Variants of an antibody Fv against a NIPSNAP domain-containing protein

Target, a NIPSNAP domain-containing protein from Actinomycetes: MSMIKIKVSRVRPEKVDRLKAWLAEGMRRADEIRETFVNEGVTHEQGLLLSTADGPVFVYVVECADYEAAAKAFRDSPFPIDAEHKAVLAEVLDGEVEAPLLLDVRL

Starting Fv, with heavy chain (HC) and light chain (LC) each numbered sequentially: VH: QVQLVQSGAEVKKPGASVKVSCKASGYTFTDHAINWMRQAPGQGLEWMGWIYPNSRVTKYADKFQGRVTFTLDTSISTAYMELSRLRSDDTAVYYCARQDSDSSDFDYWGQGTLVTVSS VL: DVVMTQSPLSLPVTLGQPASISCRSSQSPSFDNGPAYLHWYLQKPGQSPQLLIYKASNRASGVPDRFSGSGSGTDFTLKISRVEAEDVGVYYCMQSLRYPYTFGQGTKLEIK

The predicted pose of the binder on its target:
Amino acid sequence: MSMIKIKVSRVRPEKVDRLKAWLAEGMRRADEIRETFVNEGVTHEQGLLLSTADGPVFVYVVECADYEAAAKAFRDSPFPIDAEHKAVLAEVLDGEVEAPLLLDVRL
Amino acid sequence: QVQLVQSGAEVKKPGASVKVSCKASGYTFTDHAINWMRQAPGQGLEWMGWIYPNSRVTKYADKFQGRVTFTLDTSISTAYMELSRLRSDDTAVYYCARQDSDSSDFDYWGQGTLVTVSS
Amino acid sequence: DVVMTQSPLSLPVTLGQPASISCRSSQSPSFDNGPAYLHWYLQKPGQSPQLLIYKASNRASGVPDRFSGSGSGTDFTLKISRVEAEDVGVYYCMQSLRYPYTFGQGTKLEIK
Repeated sequence: MSMIKIKVSRVRPEKVDRLKAWLAEGMRRADEIRETFVNEGVTHEQGLLLSTADGPVFVYVVECADYEAAAKAFRDSPFPIDAEHKAVLAEVLDGEVEAPLLLDVRL
Repeated sequence: QVQLVQSGAEVKKPGASVKVSCKASGYTFTDHAINWMRQAPGQGLEWMGWIYPNSRVTKYADKFQGRVTFTLDTSISTAYMELSRLRSDDTAVYYCARQDSDSSDFDYWGQGTLVTVSS
Repeated sequence: DVVMTQSPLSLPVTLGQPASISCRSSQSPSFDNGPAYLHWYLQKPGQSPQLLIYKASNRASGVPDRFSGSGSGTDFTLKISRVEAEDVGVYYCMQSLRYPYTFGQGTKLEIK
């Protein structure tokens, strides 16, 4: 039984190109990312960059069986690509944007 | 306090297999990957791969792919390394080590297990 | 494979004097200007390796402050400000960013 989790974060404006470069590197290393999915119980992930009046926003969308388990697996991950990812996010993100789930309908 | 305790020395003939155990204590076993290294007599260290107890995902160095298998018994916080089709140049001290998830260094090591392969 | 090259391979030192060990990697152990996944270990005679420095410059818990690490790109250095008798052993650098993880050849530190 899968769920969709969406995380929204502010991006430091001067770090937008750094974030884009990292995401492009991730696309080049998609096979490594797929290996991490087994560890996390993830089946699909997307990263979007929004331009807003209040600055750039990164939207992370993930489909997984259990998000709390996936988040823990990512934090504790032994994969080098996840260590790199954590380091880049720490450099470029500037706080989480609150996005409460107001409608959640399933078949 | 974190501790990794390995099984005792082994003497094997060429063509056999060996299975080395690594029992962890003092931390949550499922939070850290276990890496395996070896060191031939008078030589340096060589990485063989890792297993992550939380998901049982493995990574093997290409050199050992097809000959090494990492397994676990989480009920006793123990990791195992099995190396098959042994040959004389597999004679080495084999180490397990715990990996830190943020820095990917090896912060705690087992005492080592000497495996001697001779005819 | 990322080749880790240490120099010197043999390092005789007088007690109380400084020591310096170089490690060069064939590829940088970092993505761009990110953290370097370059670590230093000491293997004392008859013992398992022990972590000294992680991510180029961070001392592991319990490691004396006479040990320091530095470097970036492909060139890294371990320094001991004042060598003590307990520092005898073989020092290894290791990278853990790119598979396979690789160690330097080792530097044997001895007291003259």

All structures and outcomes here were computed rather than measured, with effects on binding inferred from the modelled interfaces.

1. The first mutant carried HC Y52N in CDR-H2, where tyrosine had rested against target N39, D76 and P78. Predicted affinity rose sharply over the start, and this became the working design. Asparagine stayed against P78 and hydrogen-bonded to N39, suggesting that a compact amide partner suited this spot better than a bulky ring.

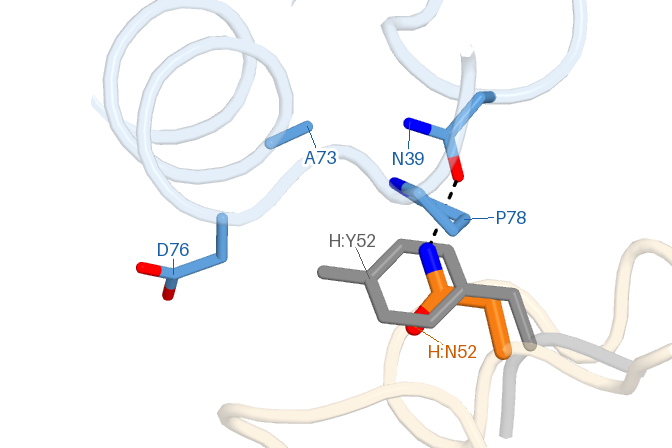
HC Y52N near target N39, D76 and P78, with the old side chain gray, the new one orange and target residues blue. The close-ups each come from a single predicted structure, whose polar contacts are dashed; some don't hold up in repeat predictions, and the text doesn't count them.

2. HC S101A in CDR-H3 was paired with LC F31Y in CDR-L1. The serine had hydrogen-bonded to the target R75 backbone and touched D76, while the phenylalanine lay against target A21, W22 and E25. Predicted affinity hardly moved, and the working design was kept. Alanine lost the R75 bond but retained a main-chain bond to target K86, and tyrosine bonded to the A21 backbone. Either both changes mattered little or they offset each other.

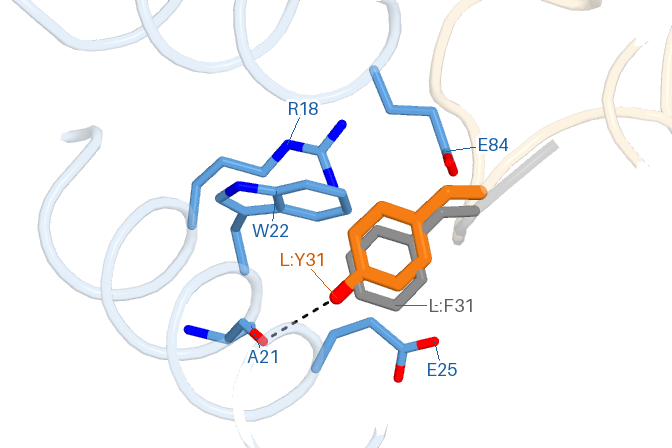
LC F31Y beside target A21, W22 and E25.

3. LC Y37I replaced a CDR-L1 tyrosine that lay against target A83 and E84 and hydrogen-bonded to the A83 backbone. The mutant was a far poorer predicted binder and was dropped. Isoleucine made no lasting target contact, and nearby losses included the LC D32 salt bridge to target R18 and the LC P35 contact with target A87. Tyrosine's reach and hydroxyl probably helped seat the whole loop.

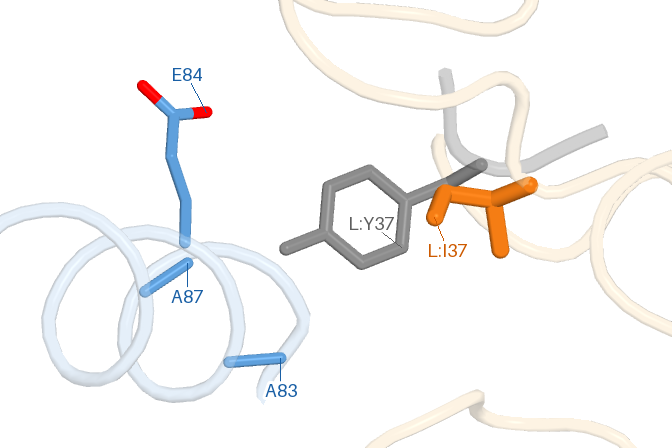
LC Y37I with target A83, E84 and A87.

4. HC S104I changed a CDR-H3 serine that only grazed target A83. It outperformed the working design in silico and was carried forward. Isoleucine nestled against target P80 and A83, so the gain likely came from covering a nonpolar patch that the small, polar serine had left unused.

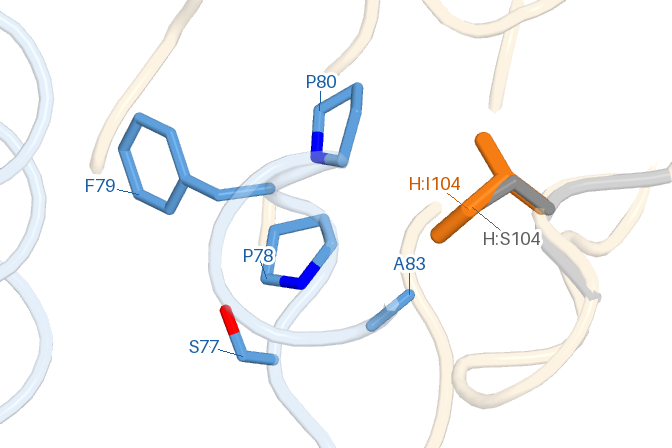
HC S104I near target F79, P80 and A83.

5. The next mutant combined HC N52H with LC F31I. The asparagine had bonded to target N39 and touched P78, and the phenylalanine had contacted target W22 and E25. Predicted affinity fell steeply, so neither mutation was kept. Histidine bonded to the target D76 backbone instead of N39, and isoleucine touched only E25. Other HC residues also lost packing against target V38 and P78. Either mutation, or both, could have caused the decline.

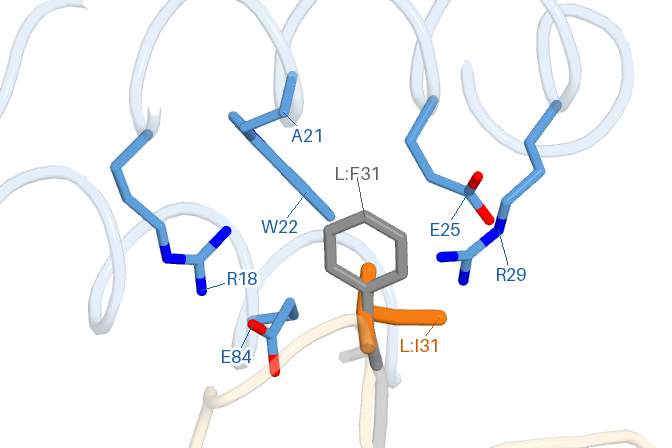
LC F31I alongside target A21, W22 and E25.

6. LC L97R and LC Y101F were made together in CDR-L3, where leucine had touched target E84 and tyrosine had lain against target P80. The result was a better predicted binder and became the working design. Arginine formed salt bridges with target E25 and E84, despite the nearby positive charge of target R29. Phenylalanine preserved the P80 contact, and LC F31 gained contact with target R18. Charge pairing was the likeliest source of the gain, although neither mutation was tested alone.

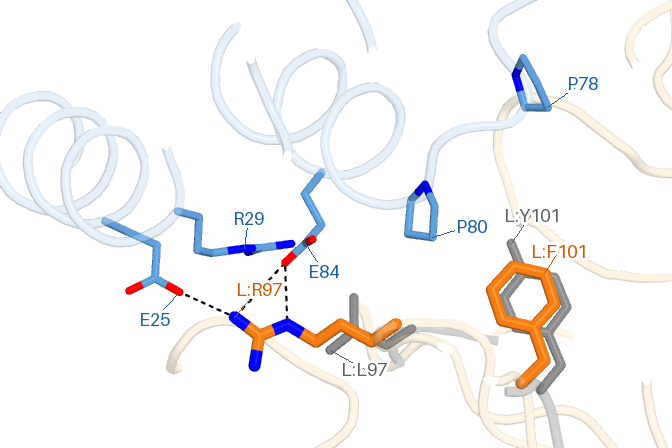
LC L97R and LC Y101F with target E25, R29, P80 and E84.

7. HC N52Y restored the starting tyrosine in place of the asparagine that bonded to target N39 and touched P78. This mutant underperformed in silico and was set aside. The ring again contacted target N39, D76 and P78 without the hydrogen bond, and HC A33 lost contact with P78. As in the first mutant, the amide's bond appeared more valuable than the ring's extra surface.

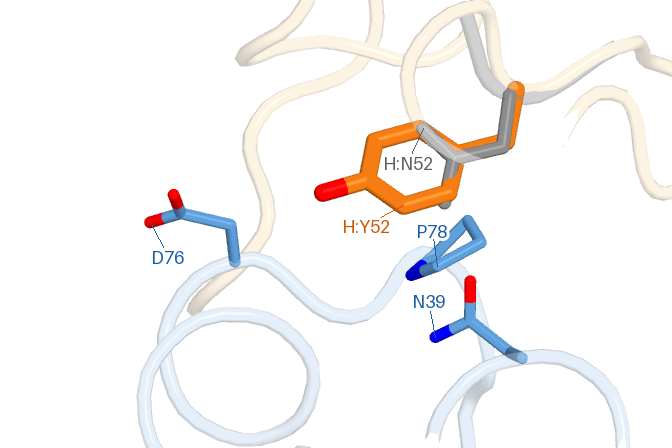
HC N52Y beside target N39, D76 and P78.

8. HC I104R put arginine where isoleucine had covered target P80 and A83. Predicted affinity fell a long way, and isoleucine stayed. The complex could not be modelled reliably, leaving arginine's contacts unknown. A long, charged side chain was plausibly a poor match for this nonpolar patch.

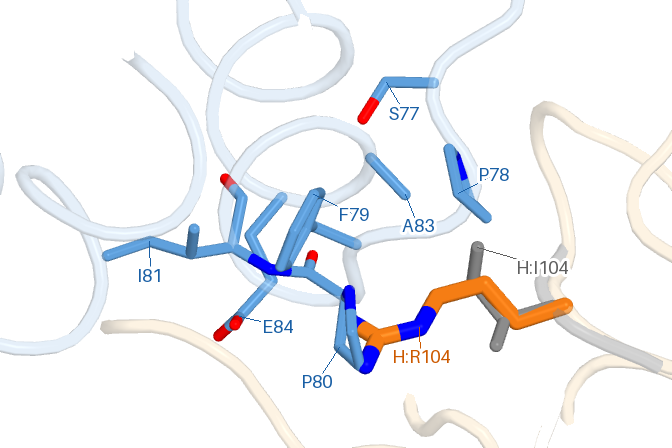
HC I104R superimposed on the earlier design's pose, near target F79, P80 and A83.

9. LC F31Y was now tried alone, at a phenylalanine touching target R18, A21, W22 and E25. It performed about equally in silico and was not adopted. Tyrosine stayed against W22 and E25 and hydrogen-bonded to the A21 and W22 backbones. Those bonds may only have repaid the lost packing and the cost of stripping water from the hydroxyl.

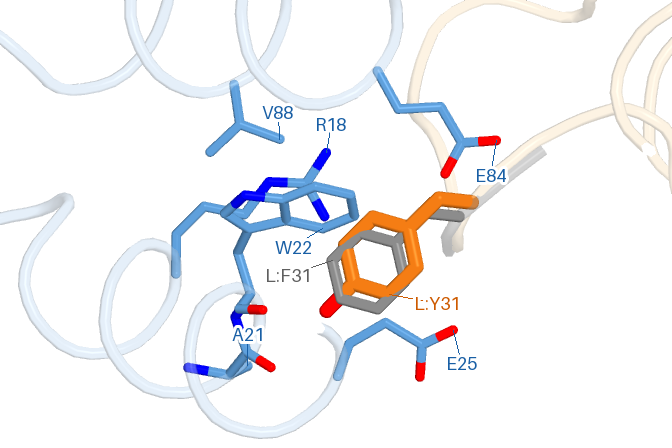
LC F31Y among target R18, A21, W22 and E25.

10. HC D102S in CDR-H3 came with LC P35V in CDR-L1. The aspartate had formed a salt bridge with target K86, and the proline had rested on target A87. The pair underperformed badly in silico and was discarded. Serine merely brushed target A83, and valine had no persistent contact. HC S101 also lost its main-chain bond to K86, while LC F31 traded target R18 and A21 for P80 and E84. Both the missing charge and the loss of proline's rigidity could have contributed.

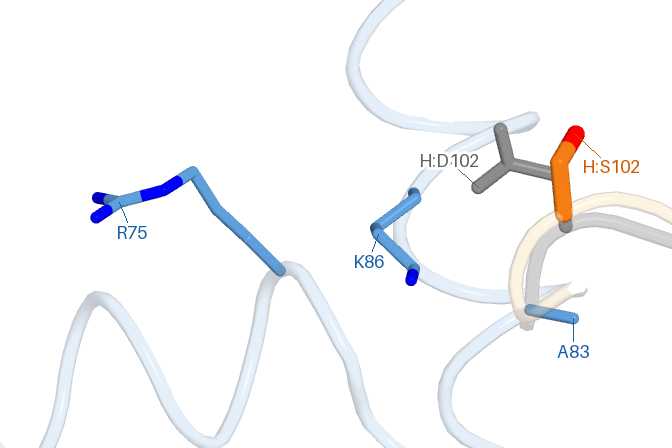
HC D102S with target R75, A83 and K86.

11. HC N52Y and HC D102S together replaced a hydrogen-bond partner of target N39 and the salt-bridge partner of target K86. This was a much poorer predicted binder, and the working design stood. The Fv was modelled in a different pose, with tyrosine against target R29, P80 and E84 and serine against target E35. The shift suggested that the original polar pairings had helped fix its orientation.

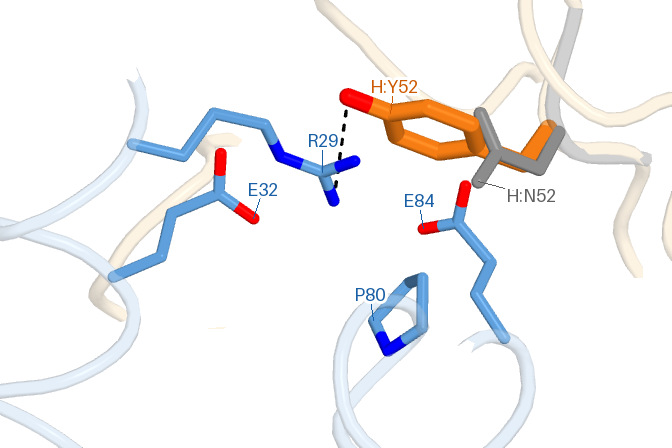
HC N52Y near target R29, P80 and E84, with the old binder superimposed on the new pose.

12. HC D31E in CDR-H1 was combined with LC F101L. The aspartate had paired with target K72 while sitting near the similarly charged target D76, and the phenylalanine had touched target P80. Predicted affinity stayed about level, and neither mutation was retained. Glutamate contacted D76 without the K72 bridge. Leucine made no stable contact, while LC Y99 gained one with target F79. The lost interactions seemed either dispensable or compensated.

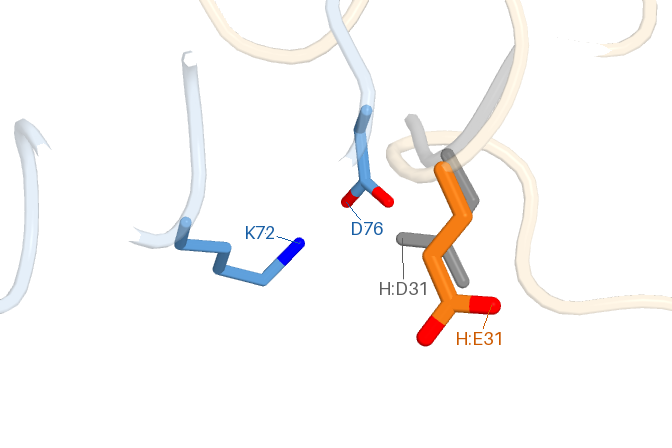
HC D31E beside target K72 and D76.

13. HC D31H alone replaced the same aspartate, salt-bridged to target K72 and close to target D76. The mutant was a comparable predicted binder, so aspartate remained. Histidine lay against D76 and gave up the bridge. Losing an attraction and relieving a repulsion may have roughly cancelled.

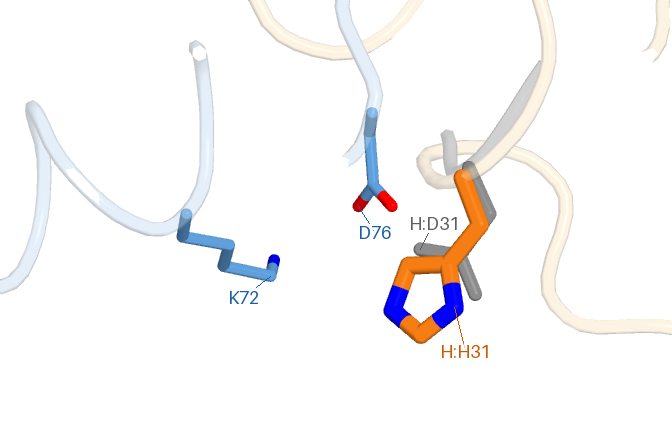
HC D31H with target K72 and D76.

14. HC S101T was paired with LC G34P in CDR-L1. The serine had touched target D76 and bonded to the R75 backbone and, through its own main chain, to K86. The glycine had only skimmed target R18. Predicted affinity fell, and both mutations were dropped. Threonine kept the D76 and K86 contacts but lost the R75 bond, while proline still scarcely reached R18. Alanine had lost that same bond in mutant 2 without a net penalty, so the contacts did not readily explain this result. Loop strain from proline or the branched threonine was possible.

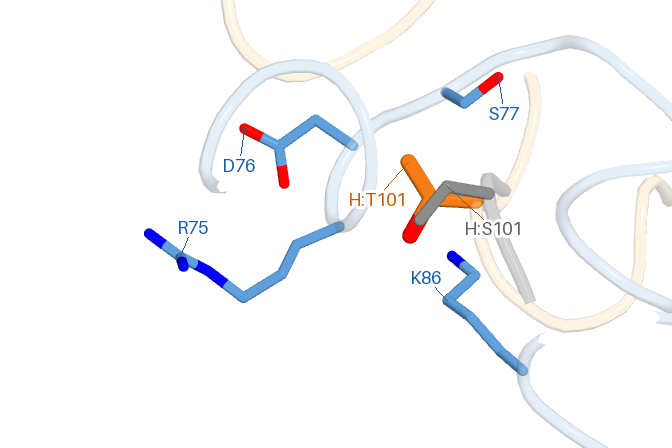
HC S101T near target R75, D76 and K86.

15. HC S55T in CDR-H2 accompanied HC F106L in CDR-H3. The serine had touched and hydrogen-bonded to target N39, whereas the phenylalanine had no consistent target contact. In silico the mutant roughly matched the working design, which was kept. Threonine reproduced serine's contacts and leucine stayed off the target, which probably explained the lack of change.

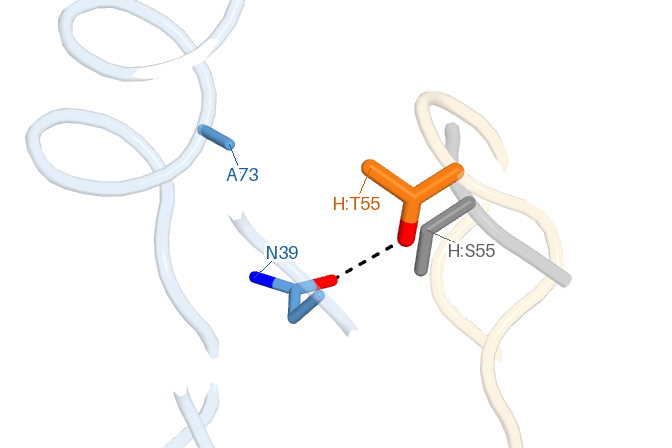
HC S55T beside target N39 and A73.

16. HC S101L and HC D102S altered adjacent CDR-H3 residues. The serine had engaged target R75, D76 and K86, and the aspartate had paired with the charge of K86. The mutant underperformed in silico and was not kept. Leucine retained only the D76 contact, and the new serine just grazed target A83, so neither held K86. Every mutant containing HC D102S fared worse, which pointed to the salt bridge, although that mutation was never isolated.

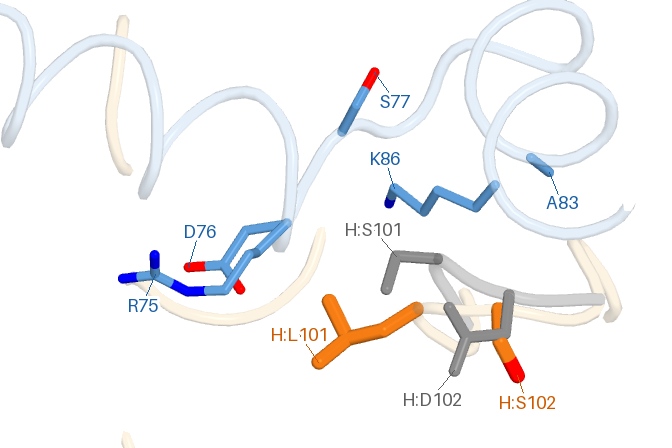
HC S101L and HC D102S with target R75, D76, A83 and K86.

The best design overall was mutant 6, carrying HC Y52N, HC S104I, LC L97R and LC Y101F. It was a far better predicted binder than the start, and its interface was modelled with confidence.

Final sequence: VH: QVQLVQSGAEVKKPGASVKVSCKASGYTFTDHAINWMRQAPGQGLEWMGWINPNSRVTKYADKFQGRVTFTLDTSISTAYMELSRLRSDDTAVYYCARQDSDSIDFDYWGQGTLVTVSS VL: DVVMTQSPLSLPVTLGQPASISCRSSQSPSFDNGPAYLHWYLQKPGQSPQLLIYKASNRASGVPDRFSGSGSGTDFTLKISRVEAEDVGVYYCMQSRRYPFTFGQGTKLEIK

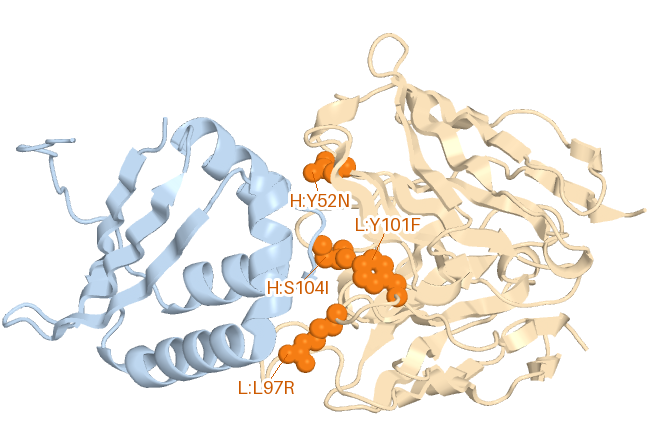
The whole final complex, with the target pale blue, the binder pale orange and side chains that differ from the start as orange spheres.

Against this target, the predictions favored nonpolar cover for the P78 to P80 loop and nearby A83. Isoleucine at HC 104 supplied it better than serine or arginine, alongside HC W50, LC Y99 and LC F101. They also favored a small amide at HC 52 to bond with target N39, supported by a hydroxyl at HC 55. On the target's helices, they favored tyrosine at LC 37 against A83 and E84, and accepted phenylalanine or tyrosine at LC 31 against W22 and E25.

The favored charges were an acid at HC 102 facing target K86 and arginine at LC 97 between target E25 and E84, though the evidence for both came from paired mutations. HC 31, HC 106 and LC 101 appeared tolerant of the substitutions tried. The predictions argued against a ring at HC 52, arginine at HC 104, isoleucine at LC 37 and combinations that let go of target K86.